Designing a minibinder against a YokU family protein

The target is a YokU family protein from Bacillaceae.

Target sequence: MECLWCEEEGAETFLNTVYWELPDGSRSIELKNVPSVKCRACGVDYQEEDIIEKIETQLLLVETKQLPSSVNYEDFIKMPRCLKKNYLK

Starting binder sequence: NVTAEVELRARGRTRTVEITFARSAAEKIVRRIREEPHLLVDSKGRGAVNGEFARAAEELRITLRDN

Co-folded model of the target and the binder:
């Protein structure tokens, strides 16, 4: 696939561990097994925009006080959303 | 390899993220950082910036160093 960053061919999907800052900037959490892309040409690891949007939307809608410091991506995406935050979507 | 240290300022806060890449890609990557900073999620570092903060950034500074 074409790399988002360098535009060369040779990017491939893989599962990666990433660190994501909470919306309020108070801390970062470790997300394990996130669908990610790595580029053989430039060496950058990244997430495609749909994955970034899923993570950021979930972070806005869950109760962040209940987030562990490290969580598997699939478990994170399945976390219950706060009812008040859900009215925003 | 080259490392870009990217400093973003938004909402009275400053965040720094580092991204490392092949030297041959540096021009394209630096340009991409300036155009789409919301793609700066530090997948291997600590203190990563989130995409909403990056979209709000009013000032962006890039410093390059060789590894």

Every structure and outcome described here is a computational prediction, not a measurement.

1. What happens when p.Phe21Leu and p.Ala22Pro alter the end of the binder's second strand? Both original residues rest on target Cys42, and Ala22 also forms a backbone hydrogen bond with it. The variant ranks worse, and the starting binder remains the working design. No reliable binding arrangement emerges. Proline has no backbone NH to donate, which may break that bond, though the smaller leucine could also contribute.

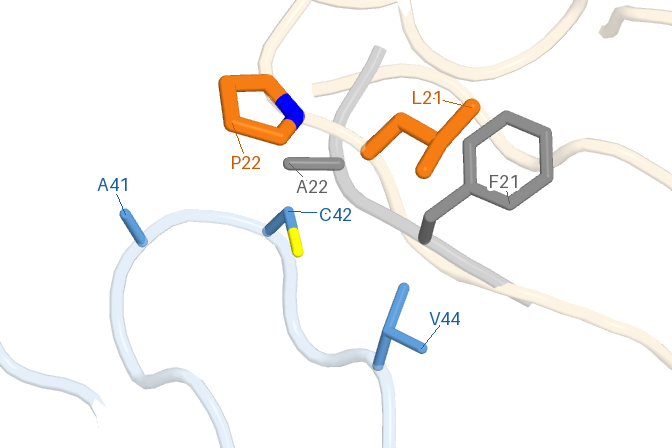
Edits p.Ala22Pro and p.Phe21Leu near target Ala41, Cys42 and Val44, with old side chains gray, new ones orange and target residues blue. Here and below, any dashes link polar atoms that lie close in one sampled model; the text goes by what most predictions agree on, which may be fewer bonds.

2. How does the binder respond to p.Arg32Trp with p.Leu40Gln? Arg32, in the first helix, bonds to the backbone of target Leu4 and pairs with Glu7; both it and loop residue Leu40 lie against target Trp5. This pair ranks far worse and is dropped. The binder's placement becomes uncertain, perhaps because a bulky ring and a polar amide disturb the hydrophobic fit around Trp5.

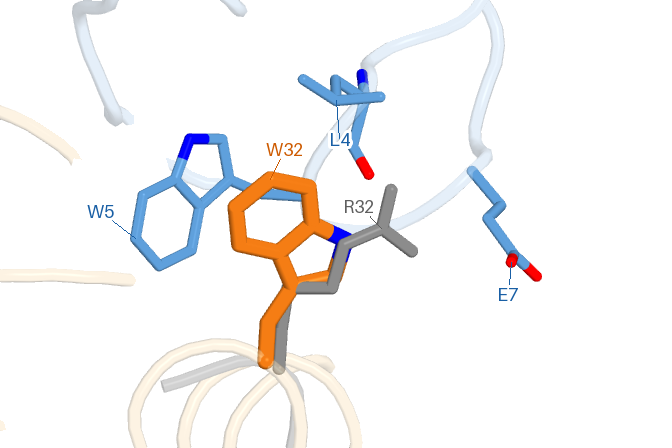
The edit p.Arg32Trp beside target Leu4, Trp5 and Glu7.

3. What about moving charges with p.Arg13Asp and p.Ile29Arg? Strand residue Arg13 only grazes target Asp24 and Gly25, while helix residue Ile29 sits against target Trp5 and Cys42. The result ranks far worse, with no dependable docking. Arginine may suit that nonpolar patch poorly, and the new aspartate could be repelled by Asp24.

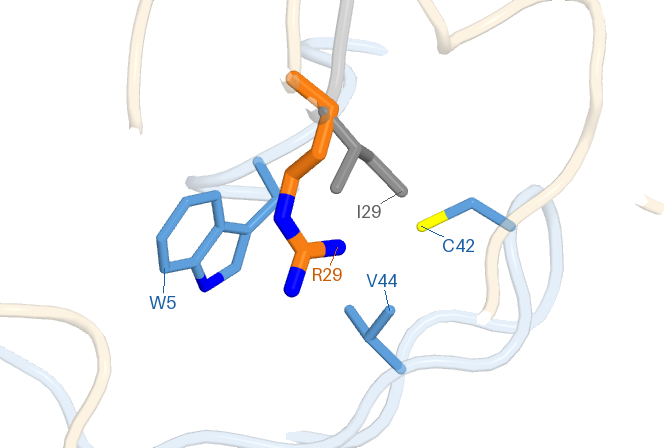
The edit p.Ile29Arg near target Trp5, Cys42 and Val44.

4. How do two aromatics, p.Ile29Phe and p.Asp42Trp, fare? Ile29 again gives up its place against target Trp5 and Cys42, and the binder's loop residue Asp42 hardly reaches target Tyr19. They rank worse, so the working design stands. The complex cannot be placed with confidence. Position 29 may need the right shape as well as hydrophobicity, but the tryptophan could equally be responsible.

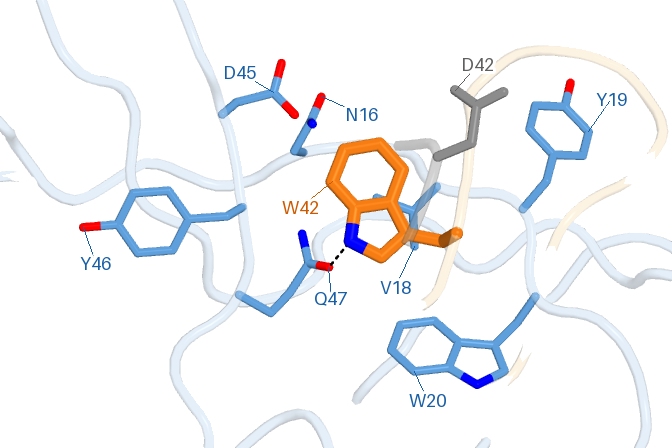
The edit p.Asp42Trp near target Val18, Tyr19, Trp20 and Asp45.

5. What follows from p.Ala22Trp and p.Leu40Ile? These loop edits replace the residues touching target Cys42 and Trp5, respectively. The ranking is about the same, and neither is kept. Binder Trp22 preserves the backbone bond, reaches target Gly43 and bonds to the backbone of target Arg40, while Ile40 still meets Trp5. Losses elsewhere, including binder Lys28's bond to target Cys6, may offset the gains.

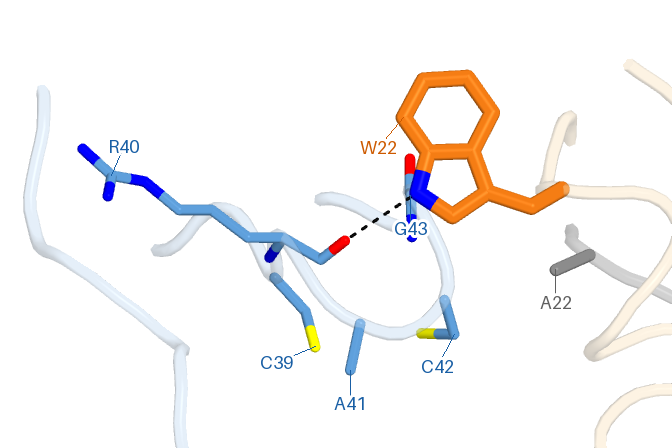
The edit p.Ala22Trp beside target Arg40, Cys42 and Gly43.

6. What if p.Arg32Met and p.Asn50Phe exchange polar side chains for hydrophobic ones? Arg32 engages target Leu4, Trp5 and Glu7, and loop residue Asn50 touches target Glu21 and bonds to the backbone of Leu22. This variant ranks far better and becomes the working design. Met32 nestles against Leu4 and Trp5, and Phe50 against Glu21. The binder shifts: its Gly47 and Val49 gain backbone bonds with target Tyr19, and its Lys28 trades target Glu8 for Glu7. Flexible nonpolar packing and the new strand pairing plausibly explain the gain, though neither edit can be credited alone.

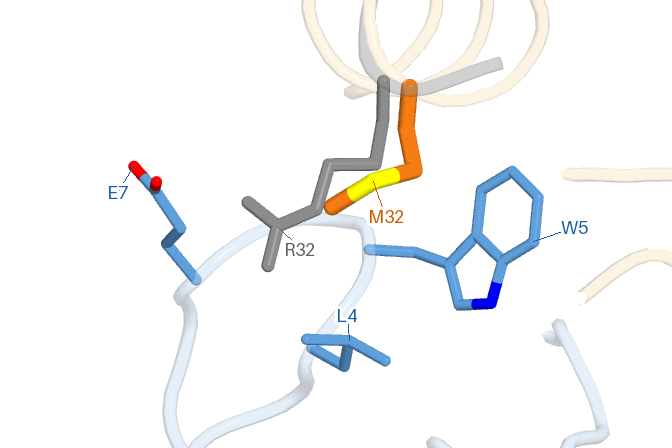
The edit p.Arg32Met beside target Leu4, Trp5 and Glu7.

7. What comes of the smaller side chains in p.Ala22Gly and p.Leu40Ser? Ala22 holds target Cys42, and Leu40 leans on target Trp5. The pair ranks far worse and is discarded. No trustworthy complex is predicted. Glycine may loosen the loop, while serine offers the tryptophan little hydrophobic surface.

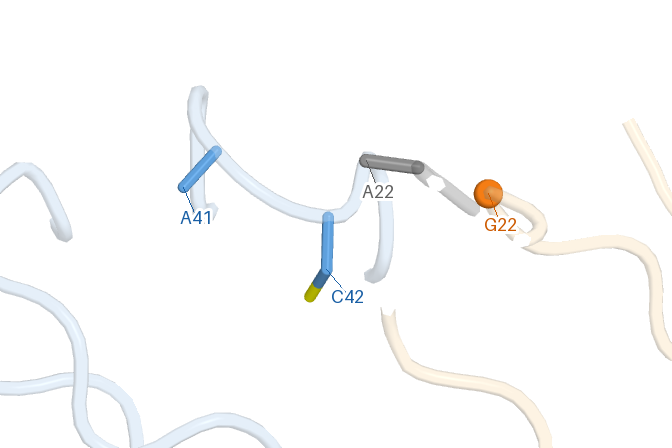
The edit p.Ala22Gly near target Ala41 and Cys42.

8. Where do p.Gly47Glu and p.Glu52Asn lead? Gly47, in the third strand, pairs with the backbone of target Tyr19; Glu52, in the second helix, touches target Pro23 and lies near the like-charged Glu56. Together they rank far worse. Glu47 keeps the backbone bond and meets target Val18, but brings negative charge close to target Asp45. Since Asn52 still touches Pro23, that repulsion is the likelier cause.

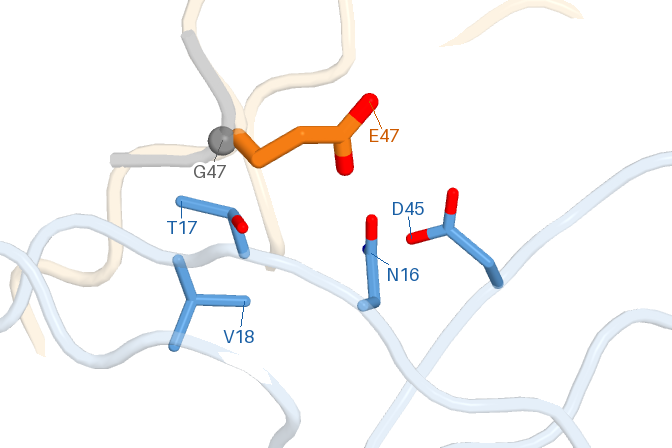
The edit p.Gly47Glu near target Thr17, Val18 and Asp45.

9. What do p.Leu39Arg and p.Ala48Gln do? Loop residue Leu39 now only skims target Leu4, Trp5, Glu49 and their neighbours, and strand residue Ala48 brushes target Tyr19. The variant ranks better, and both edits join the working design. Arg39 lies against Leu4 and forms a salt bridge with Glu49. Gln48 rests on Tyr19 and hydrogen-bonds to its backbone and to target Ser28. Longer polar side chains seem to reach partners the originals missed.

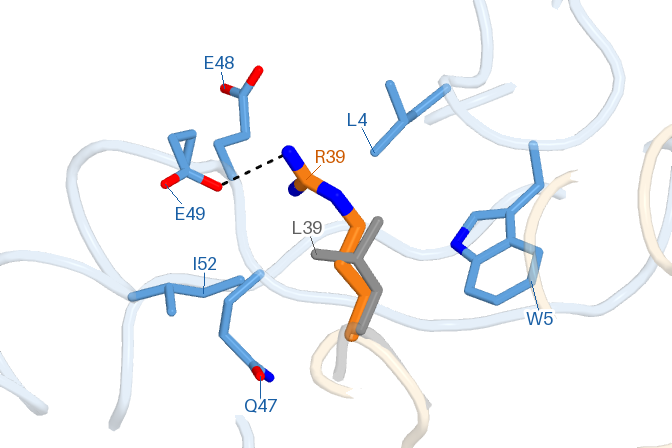
The edit p.Leu39Arg near target Leu4, Trp5, Glu49 and Ile52.

10. How does p.Gly47Pro combine with p.Glu52His? Gly47 supplies a backbone bond to target Tyr19, and Glu52 contacts target Pro23. The combination ranks far worse and is set aside. His52 extends to target Glu56 and Leu60, but Pro47 loses the backbone bond, and neighbouring Gln48 loses its hydrogen bonds to the target. Proline probably disrupts the strand pairing.

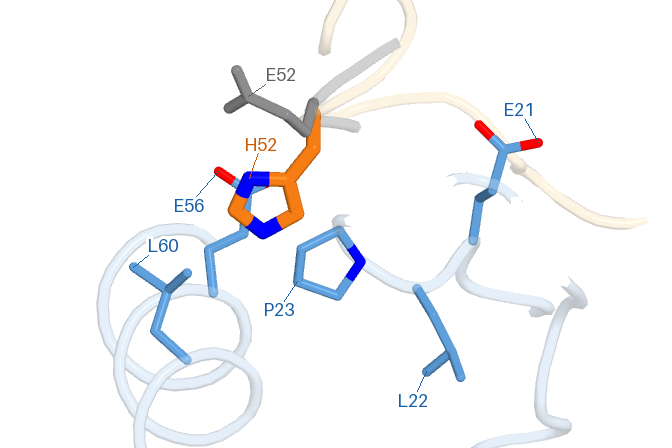
The edit p.Glu52His near target Pro23, Glu56 and Leu60.

11. What is the effect of p.Arg46Met and p.Phe53Leu? Loop residue Arg46 lies against target Tyr19, whereas helix residue Phe53 has only glancing contact with target Glu21. This one ranks worse. Met46 largely slips off Tyr19, and Leu53 stays marginal. Arginine's flat, charged end may suit the aromatic ring better, although Phe53 might also support the binder's fold.

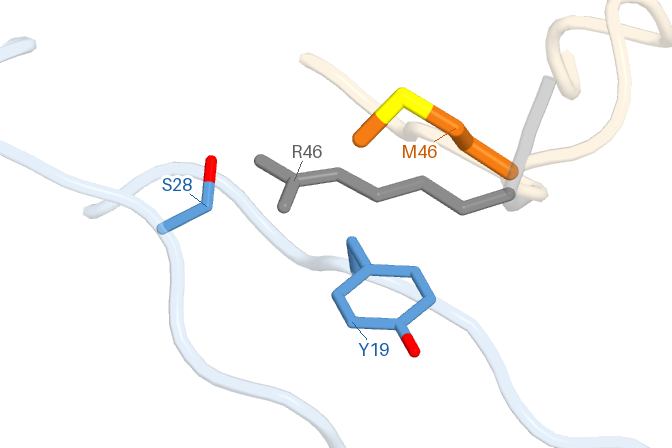
The edit p.Arg46Met near target Tyr19 and Ser28.

12. What happens with p.Phe21Ile and p.Leu40Phe? Phe21 by now only grazes target Cys42 and Val44, while Leu40 still rests on target Trp5. The variant ranks far worse, leaving the working design unchanged. Its docking is uncertain. A rigid ring may crowd Trp5, or the binder may need Phe21 for its own packing.

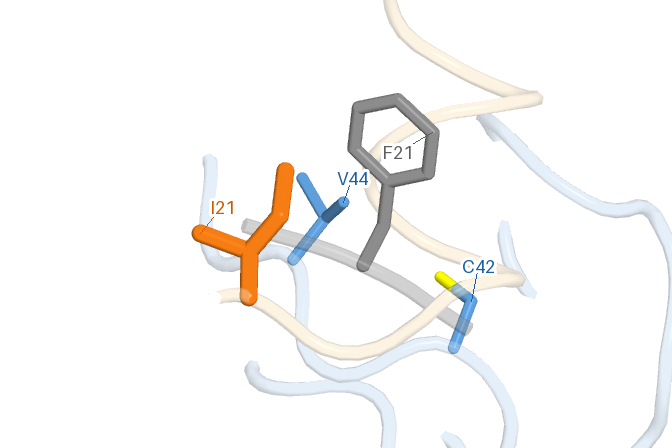
The edit p.Phe21Ile, overlaid on the earlier design's pose, near target Cys42 and Val44.

13. How does the target receive p.Met32Phe and p.Arg39Glu? Met32 covers target Leu4 and Trp5, and Arg39 pairs with target Glu49. These edits rank far worse. Phe32 keeps both partners, but Glu39 replaces the salt bridge with a like-charge approach, a likely penalty. Binder Ile33 also loses Trp5, so the phenylalanine may be unsettling the helix's fit.

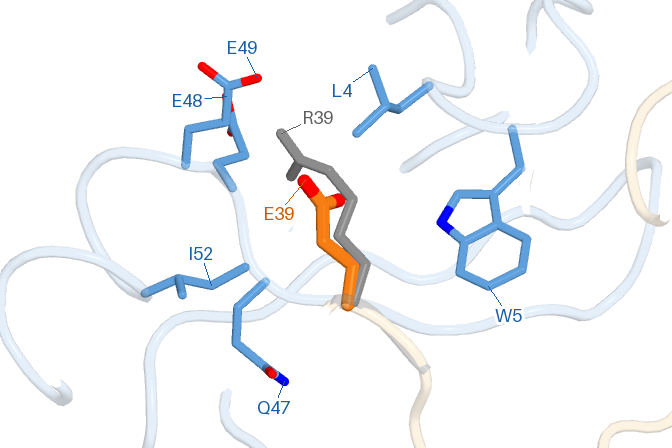
The edit p.Arg39Glu near target Leu4, Glu49 and Ile52.

14. What if p.Glu52His is paired with p.Thr20Glu? Glu52 touches target Pro23, and strand residue Thr20 just skirts target Cys42, Gly43 and Val44. The pair ranks better and is carried forward. His52 spans target Pro23, Glu56 and Leu60, while Glu20 remains peripheral. A largely neutral ring probably suits this partly acidic, partly nonpolar surface, although Glu20 may help indirectly. This also points to proline as the problem in trial 10.

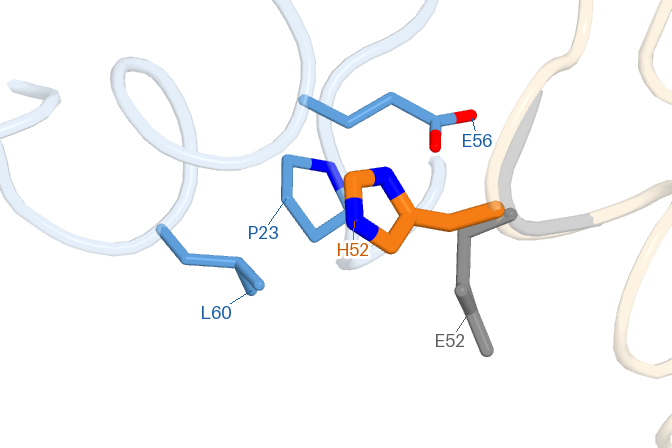
The edit p.Glu52His beside target Pro23, Glu56 and Leu60.

15. What do p.Arg11Asn and p.Phe53Tyr change? Loop residue Arg11 brushes target Pro23, and Phe53 scarcely meets target Glu21. The design ranks far worse with them. Asn11 has no lasting target contact, and Tyr53 stays at the margin. Such small contact changes do not explain the drop.

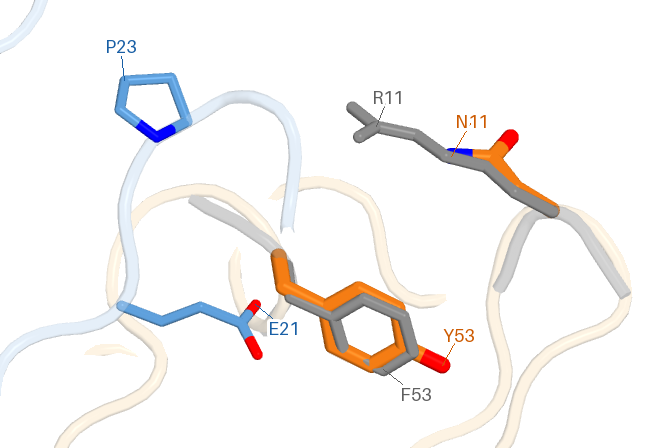
Edits p.Phe53Tyr and p.Arg11Asn near target Glu21 and Pro23.

16. How do p.Arg46Val and p.Val49Tyr perform? Arg46 rests on target Tyr19; strand residue Val49 bonds to the backbones of target Tyr19 and Glu21 and touches Trp20. They rank far worse and are not kept. Val46 still meets Tyr19, and Tyr49 retains its pairing while adding target Val18 and Gln47. However, binder Leu40 loses target Trp5, suggesting that the larger ring may displace useful packing; losing arginine could matter too.

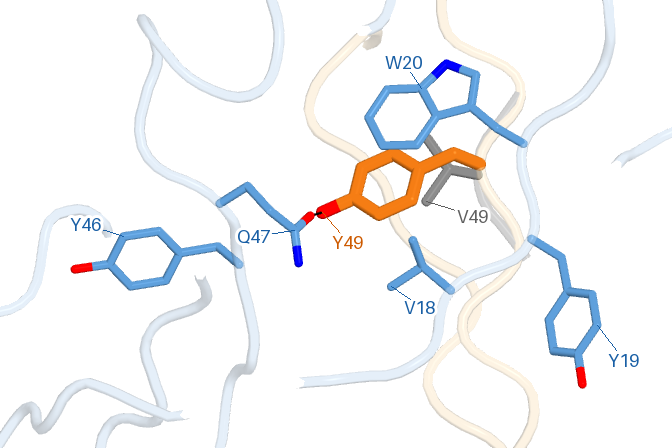
The edit p.Val49Tyr near target Val18, Tyr19, Trp20 and Gln47.

17. What results from p.Arg39Val and p.Arg46Glu? Arg39 touches target Leu4 and pairs with Glu49, while Arg46 contacts target Tyr19. The variant ranks far worse and is rejected. Val39 finds target Trp5, Tyr46 and Ile52 but forfeits the salt bridge, and Glu46 only grazes Thr17 and Tyr19. Removing positive charge against an acidic target probably costs more than the new packing returns.

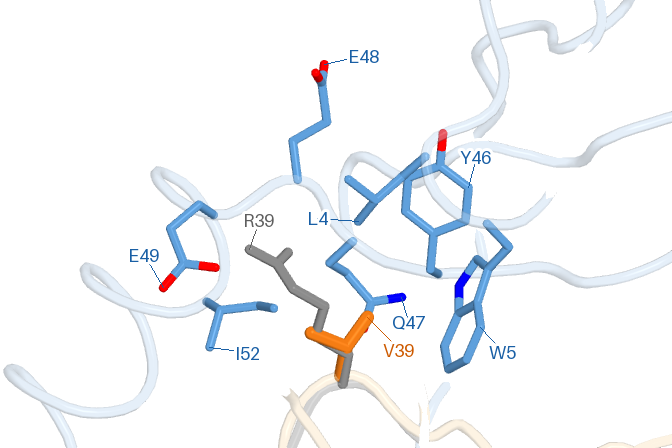
The edit p.Arg39Val near target Trp5, Tyr46, Glu49 and Ile52.

The best design overall comes from trial 14 and carries p.Thr20Glu, p.Arg32Met, p.Leu39Arg, p.Ala48Gln, p.Asn50Phe and p.Glu52His. It ranks far better than the start, with a confidently predicted interface.

Final binder sequence: NVTAEVELRARGRTRTVEIEFARSAAEKIVRMIREEPHRLVDSKGRGQVFGHFARAAEELRITLRDN

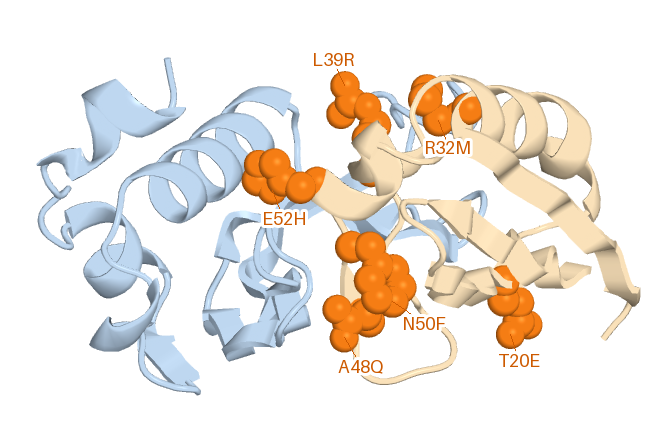
The final complex, with the target pale blue, the binder pale orange and side chains that differ from the start as orange spheres.

Because edits came in pairs, individual preferences remain inferences. The predictions favor aliphatic side chains around target Trp5, supplied by binder Ile29, Met32, Ile33 and Leu40, with a backbone bond from position 22 to target Cys42. They also favor strand pairing with target Tyr19 and Glu21 through binder Gly47 and Val49, flanked by Arg46, Gln48 and Phe50. Positive side chains complement the target's acids: binder Arg15 meets Glu21, Lys28 meets Glu7, Arg39 meets Glu49, and Arg55 meets Glu49 and Glu56. Histidine at binder position 52 suits target Pro23, Glu56 and Leu60.

The predictions disfavor variants with proline at binder positions 22 or 47, acids facing target Asp45 or Glu49, aromatics at binder positions 29, 32, 40 or 49, polar residues at 29 or 40, or replacements for Arg46. Even the lightly engaged Phe21 and Phe53 appear best retained, and extra contacts offer little when they cost the strand pairing, the salt bridge to target Glu49 or the packing around Trp5.